Target, a molybdopterin synthase sulfur carrier subunit from Pseudomonadota: MVTLLYFASLRESLACSREQVALPSGSPTVAALLEQLRSRDARWSEAFAPGKNFRIAVNQQMANATTALKTGDEIAFFPPVTGG

Starting nanobody (VHH): QVQLVESGGGLAKPGGSLRLSCVATGTIFPIDFMGWYRQAPGKDRELVAEISIDGSTTYADSVKGRFTISRDDAKNAVYLQMSDLKSEDTAVYYCNIPIFIADPRFLGYRRYWGQGTRVTVSS

Predicted structure:
Amino acid sequence: MVTLLYFASLRESLACSREQVALPSGSPTVAALLEQLRSRDARWSEAFAPGKNFRIAVNQQMANATTALKTGDEIAFFPPVTGG
Amino acid sequence: QVQLVESGGGLAKPGGSLRLSCVATGTIFPIDFMGWYRQAPGKDRELVAEISIDGSTTYADSVKGRFTISRDDAKNAVYLQMSDLKSEDTAVYYCNIPIFIADPRFLGYRRYWGQGTRVTVSS
């Protein structure tokens, strides 16, 4: 199980601020987790669509799609940086 | 500089009540989540309760129905009303806020912790 946090406009668009989810089997990465989230419905698929410029942190360190995940990790999703 | 100032801990008898308070200073951004964690002697720190800016709450199973979290966004404050206290609630309680800054100069994510307030429940 890992904990997911959704900040700001992501929280609003997903109507979800925090949840725990099971990781895919094996040694999954952020990419595998994103595919799982995208598969939920259109709202989730749109929010995490390839090409969207959201940011990711794993255990308070900035991360990317290749970052490995393990049980007990905290993954935070941030909206894209907005210009002024 | 973000600072968390906790208060309200102390000694209580079983069945008693305490109200914890935490005020965050030094931030100019909305605080998405505010929460309380606790650490009992010999145990890992655990989530007690968390409240998001939209009012959604999460509670540890061990405190559901006894503890209530609330927030006052005008003061950047979070509160934990603890009722029906049990000896198992004895711990140091920590205020926690995760802060995300989307400004290009400050892009980052970080959890800030208070120094803790002790709660002791004993007969």
């Amino acid at each position: 199980m890992v904990t997911l946090l959704y900040f700001a406009s992501l929280r609003e668009s997903l109507a979800c601020s925090r949840e725990q989810v099971a990781l895919p089997s094996g040694s999954p990465t952020v990419a595998a987790l994103l595919e799982q989230l995208r598969s939920r419905d259109a709202r989730w698929s749109e929010a995490f669509a390839p090409g969207k410029n959201f940011r990711i942190a794993v255990n308070q360190q900035m991360a990317n799609a290749t970052t490995a995940l393990k049980t007990g990790d905290e993954i935070a999703f941030f909206p894209p940086v907005t210009g002024g | 500089q973000v600072q968390l100032v906790e208060s309200g801990g102390g000694l209580a008898k079983p069945g008693g009540s305490l109200r914890l308070s935490c005020v965050a200073t030094g931030t100019i951004f909305p605080i998405d989540f505010m929460g309380w964690y606790r650490q009992a002697p010999g145990k890992d720190r655990e989530l007690v309760a968390e409240i998001s800016i939209d009012g959604s709450t999460t509670y540890a199973d061990s405190v559901k129905g006894r503890f209530t979290i609330s927030r006052d966004d005008a003061k950047n404050a979070v509160y934990l009303q603890m009722s029906d206290l049990k000896s198992e609630d004895t711990a140091v309680y920590y205020c926690n806020i995760p802060i995300f800054i989307a400004d290009p100069r400050f892009l980052g994510y970080r959890r800030y912790w208070g120094q803790g307030t002790r709660v002791t429940v004993s007969s």

The site spans target strand residues, including F7, E74 and F78, the helix residue R11 and the C-terminal tail. Binder F33, P98, F100 and Y109 gather around target F7, while binder D32, E50 and R111 form salt bridges with target R11, R18 and E74, respectively.

All structures and binding effects here are computed, not measured. Numbering is sequential along each chain, and each variant is compared with the parent, the best design so far.

For the binder carrying T to S at position 58, P to F at 98, Y to L at 109 and R to S at 111, predicted association is disfavored relative to the parent. No reliable pose emerges. In the parent, CDR3 residues Y109 and R111 both engage target Q60 and E74. Leucine cannot supply that hydroxyl, nor serine that charge, though the other mutations may also contribute.

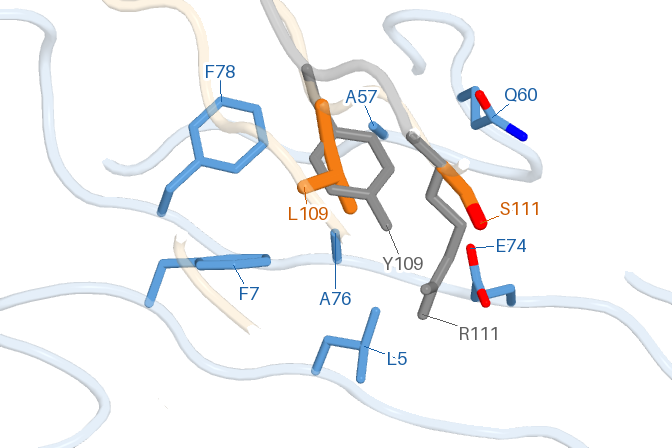
Y to L at 109 and R to S at 111 near target F7, Q60 and E74, with old side chains gray, new ones orange and target residues blue. Here and below, any dashes link polar atoms that lie close in one sampled model; the text follows the consensus of the predictions, so the two can differ.

What is modeled next is F to Y at position 33 with I to Y at 53, and it appears to impair binding. The complex is too uncertain to read. The parent's F33, in CDR1, lies against target L5, F7 and S17, and I53, in CDR2, against target R11. An added hydroxyl or a bulkier ring may fit poorly there.

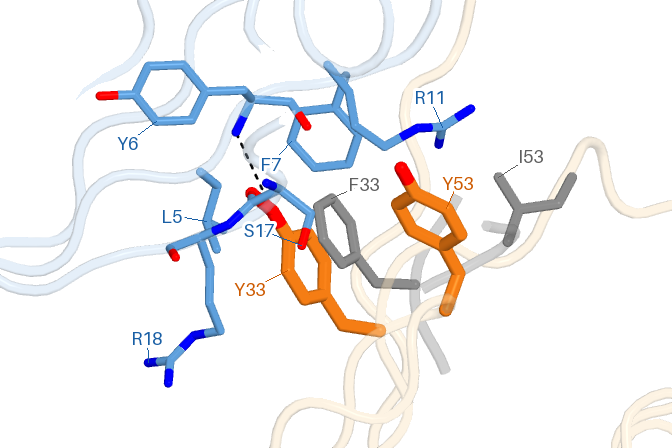
F to Y at 33 and I to Y at 53, with target L5, F7, R11 and S17.

According to the prediction, the variant with only I to W at position 53 binds worse than the parent. Again there is no dependable pose. The space beside target R11 may suit a compact aliphatic side chain better than an indole.

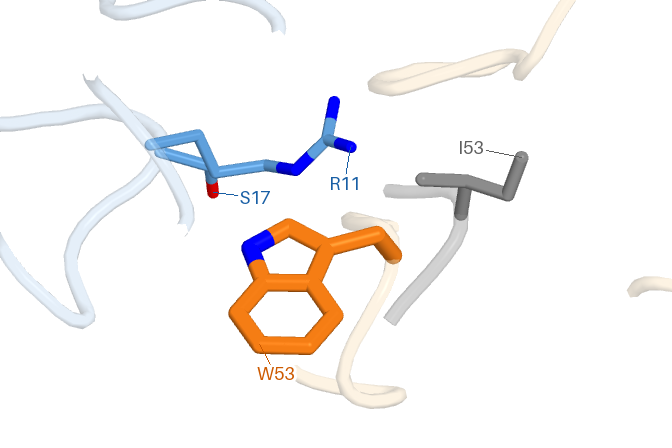
I to W at 53, with target R11 and S17.

With P to A at position 104, predicted association is favored over the parent. This CDR3 residue gives up its packing against target V81, as does binder L107. Lost contacts do not explain a gain, but removing proline may let the loop relax. This variant becomes the parent.

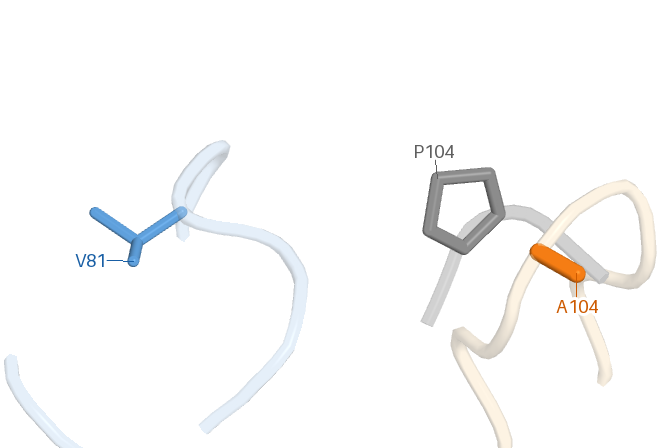
P to A at 104, with target V81.

Modeling R to H at position 105 with L to P at 107 suggests enhanced binding. Neither residue at 105 holds a steady contact, and proline keeps leucine's packing against target R55 and M62. Binder F100 newly reaches target P79, perhaps because CDR3 is reshaped. Both mutations are kept.

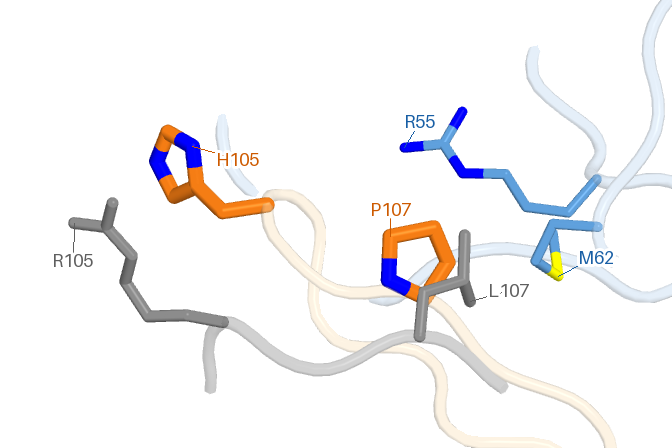
L to P at 107 and R to H at 105, with target R55 and M62.

The variant with I to D at position 28 and A to G at 104 is predicted to bind far worse than the parent. Position 28 stays off the target, and 104 loses its faint contact with target R55 and V81. Binder F100 comes away from target F7 and P79, suggesting an indirect disturbance that cannot be assigned to either mutation.

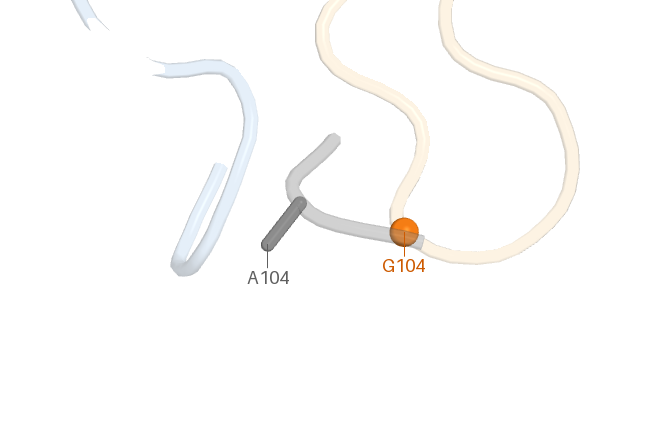
A to G at 104, with the old binder laid onto the new pose and no target residue near enough to draw.

For S to D at position 56 with Y to N at 109, modeled association is strongly disfavored. No credible pose remains. The parent's S56 hydrogen-bonds to target S17, while Y109 covers target F7, A57, A76 and F78. Asparagine is probably too small and polar for that patch, and the new charge at 56 may add to the cost.

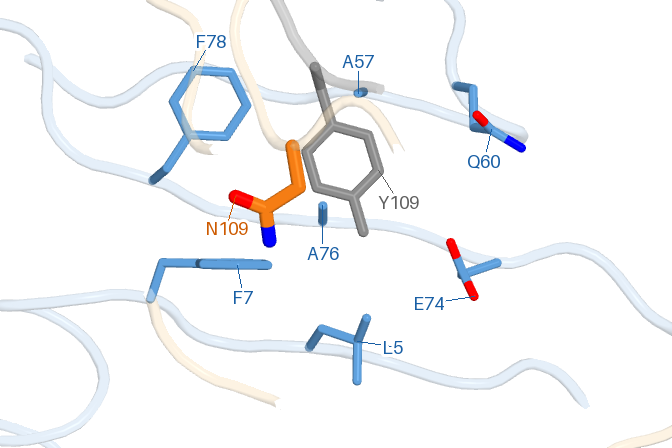
Y to N at 109 near target F7, E74 and F78, with the variant laid onto the parent's pose.

Modeled together, F to L at position 33 and A to P at 102 appear to impair binding severely. Leucine keeps target F7 but no longer reaches L5 or S17, and binder S56 loses its hydrogen bond to target S17. Proline, which lacks an amide hydrogen, loses alanine's backbone bond with target V81 and its packing against target P80. Either set of losses could matter.

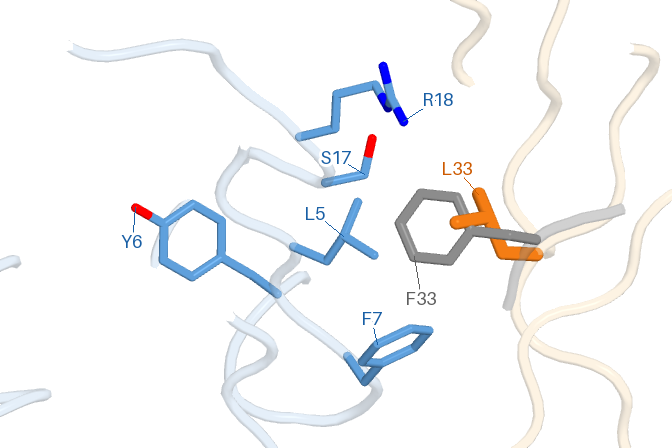
F to L at 33, with target L5, F7 and S17.

According to the prediction, the variant with E to N at position 50, P to I at 98, A to G at 104 and F to Y at 106 binds better than the parent. Where F106 had no steady contact, Y106 lies against target R55, M62, F78 and V81, hydrogen-bonding to R55 and the V81 backbone. G104 also bonds to that backbone, so glycine is tolerated in this setting. I98 stays on target F7, while N50 gives up the salt bridge to target R18. The tyrosine is a plausible contributor, but is not tested alone. All four mutations carry forward.

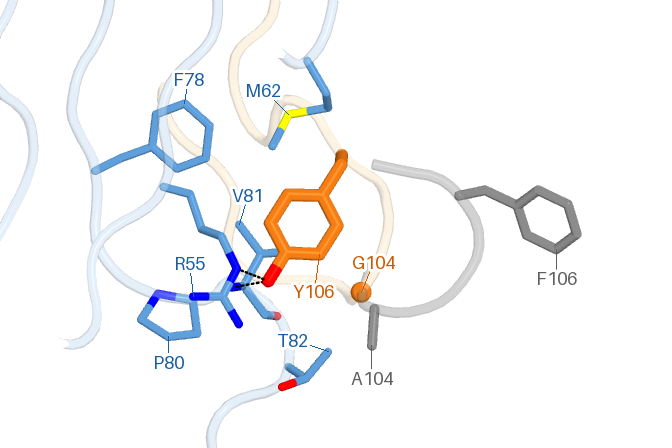
F to Y at 106 and A to G at 104 near target R55, M62, F78 and V81, with the old binder laid onto the new pose.

For the binder carrying D to E at position 32, predicted association is disfavored. This CDR1 residue still packs against target F7 and pairs with target R11, but in CDR2, D54 loses a hydrogen bond to target S17 and T58 leaves target R18. The longer side chain may shift the binder's seating.

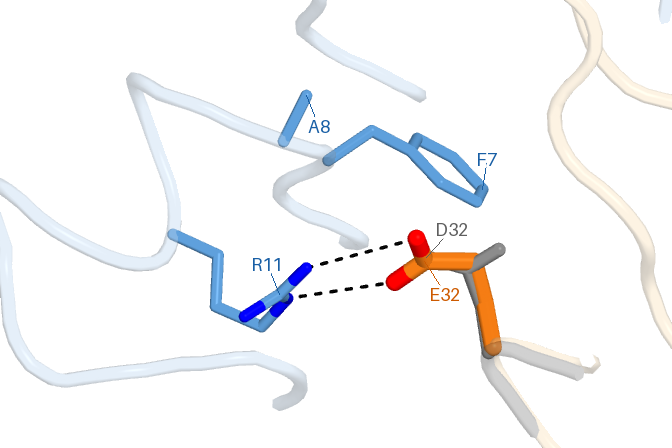
D to E at 32, with target F7, A8 and R11.

F to Y at position 29 with I to R at 101 appears, in the model, to enhance binding. Position 29 remains off the target, and 101 still only grazes target V81. The backbone pairing moves, however: binder A102 and G104 leave target V81 and hydrogen-bond with target T82 and G83, respectively. An indirect improvement in how CDR3 meets the tail may explain the gain. Both mutations join the parent.

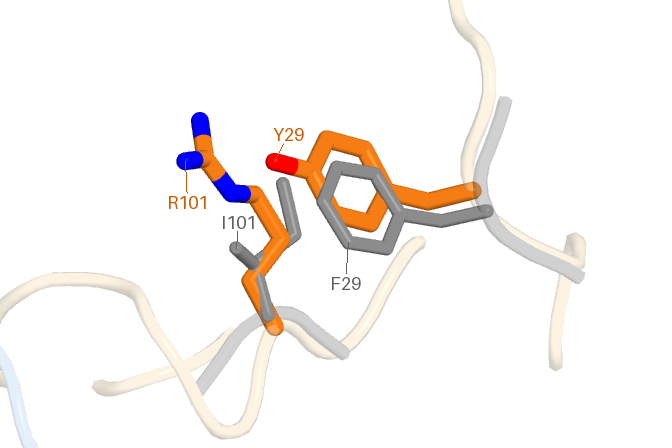
I to R at 101 and F to Y at 29, with no target residue near enough to draw.

The variant with N to E at position 50, I to V at 53, D to N at 103 and H to R at 105 is predicted to bind worse than the parent. E50 restores the salt bridge to target R18, V53 still meets target R11, and 103 stays peripheral. But R105 loses histidine's packing and hydrogen bond at target G83, and binder Y106 leaves target G84. A looser hold on the tail may outweigh the recovered charge pair.

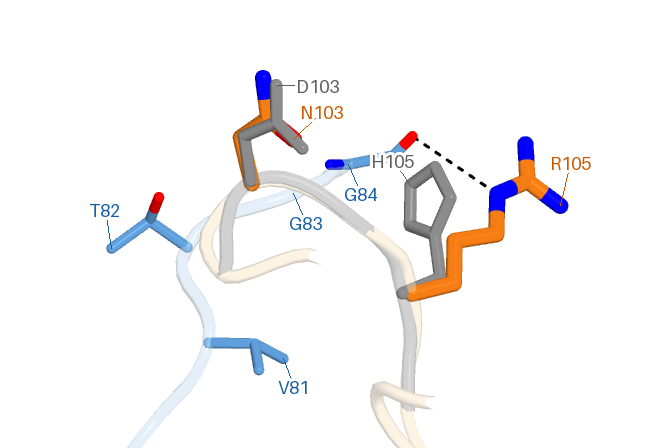
H to R at 105 and D to N at 103, with target V81 through G84.

With F to W at position 33, R to P at 101, G to L at 104 and Y to I at 109, predicted association is strongly disfavored. The pose is unresolved. Tryptophan may crowd target L5 and F7, isoleucine cannot hydrogen-bond to target E74, and proline and leucine could distort the loop along the tail.

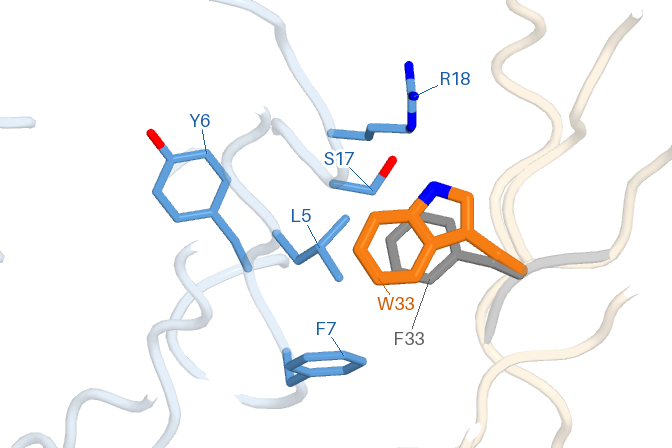
F to W at 33 near target L5, F7 and S17, with the variant laid onto the parent's pose.

What is modeled here is F to W at position 33 with Y to W at 109, and it appears to impair binding greatly. No trustworthy pose is found. Both parent residues touch target F7, so aromatic character alone seems insufficient. Ring size and the tyrosine's bond to target E74 may matter too.

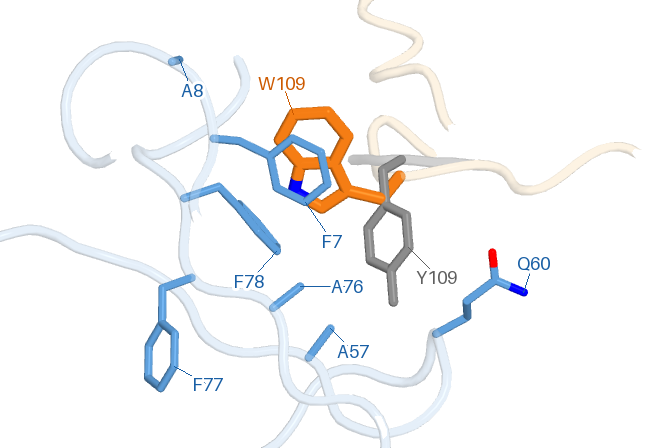
Y to W at 109 near target F7, Q60 and A76, with the variant laid onto the parent's pose.

According to the prediction, the variant with D to Y at position 32 and I to L at 53 binds far worse than the parent. Y32 packs against target F7 and R11 and bonds to the target A8 backbone, but forfeits the salt bridge. L53 only brushes target R11, while binder S56 loses target S17 and binder F100 loses target P79. Neutral packing may be a poor substitute for pairing with the arginine.

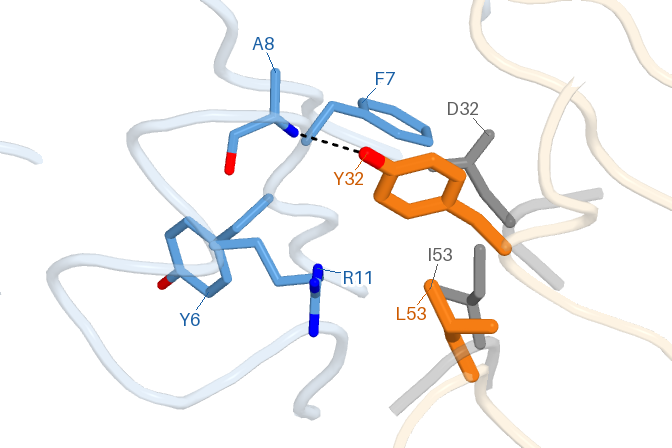
D to Y at 32 and I to L at 53, with target F7, A8 and R11.

For F to L at position 33, I to L at 53, A to L at 102 and G to L's polar counterpart Q at 104, predicted association is strongly disfavored. No reliable pose is obtained. The leucines at 33 and 53 packed less well in earlier variants, and larger side chains at 102 and 104 may obstruct backbone pairing with target T82 and G83.

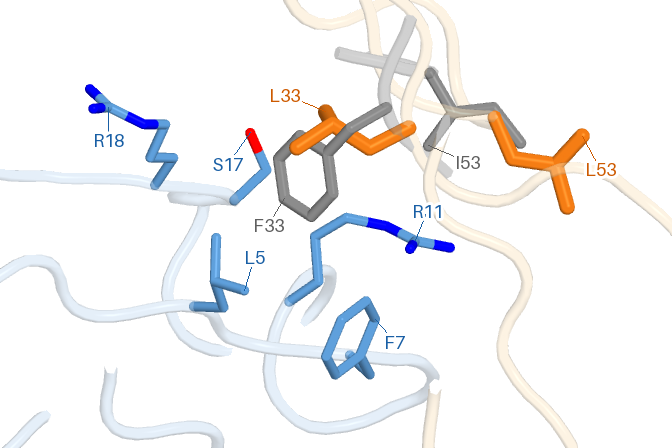
F to L at 33 and I to L at 53, with target L5, F7, R11 and S17.

The best design is the parent established by the mutations at 29 and 101. It has a confident modeled interface and is predicted to bind far better than the start: QVQLVESGGGLAKPGGSLRLSCVATGTIYPIDFMGWYRQAPGKDRELVANISIDGSTTYADSVKGRFTISRDDAKNAVYLQMSDLKSEDTAVYYCNIIIFRADGHYPGYRRYWGQGTRVTVSS

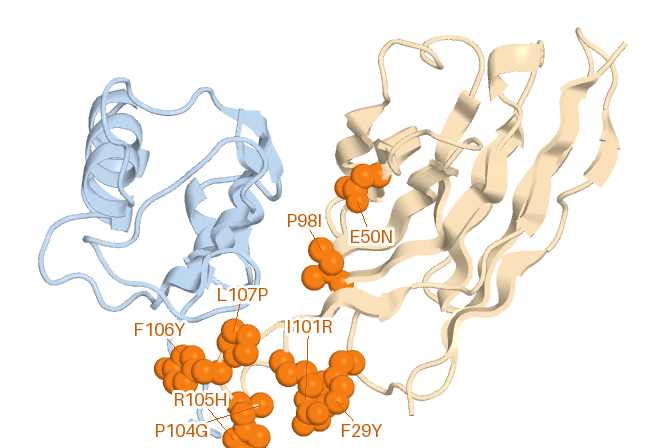
The final complex, with the target pale blue, the binder pale orange and side chains that differ from the start as orange spheres.

The predictions favor a snug hydrophobic cluster around target F7, built from binder F33, I98, F100 and Y109, with Y109 and R111 also engaging target E74. Every variant replacing F33 or Y109 fares worse, although each carries other mutations. Beside target R11, they favor the short acid D32 and the compact I53; glutamate at 32 and tryptophan at 53 each weaken predicted binding alone. Small polar residues at binder 52 and 56 bond to target S17, while the salt bridge to target R18 appears dispensable.

Along the target's tail, the predictions favor small residues at binder 102 and 104 for backbone pairing, histidine at 105 against target G83, and tyrosine at 106 reaching target R55 and V81. They argue against crowding that loop, resizing the rings at 33 and 109, or giving up the charge at 32.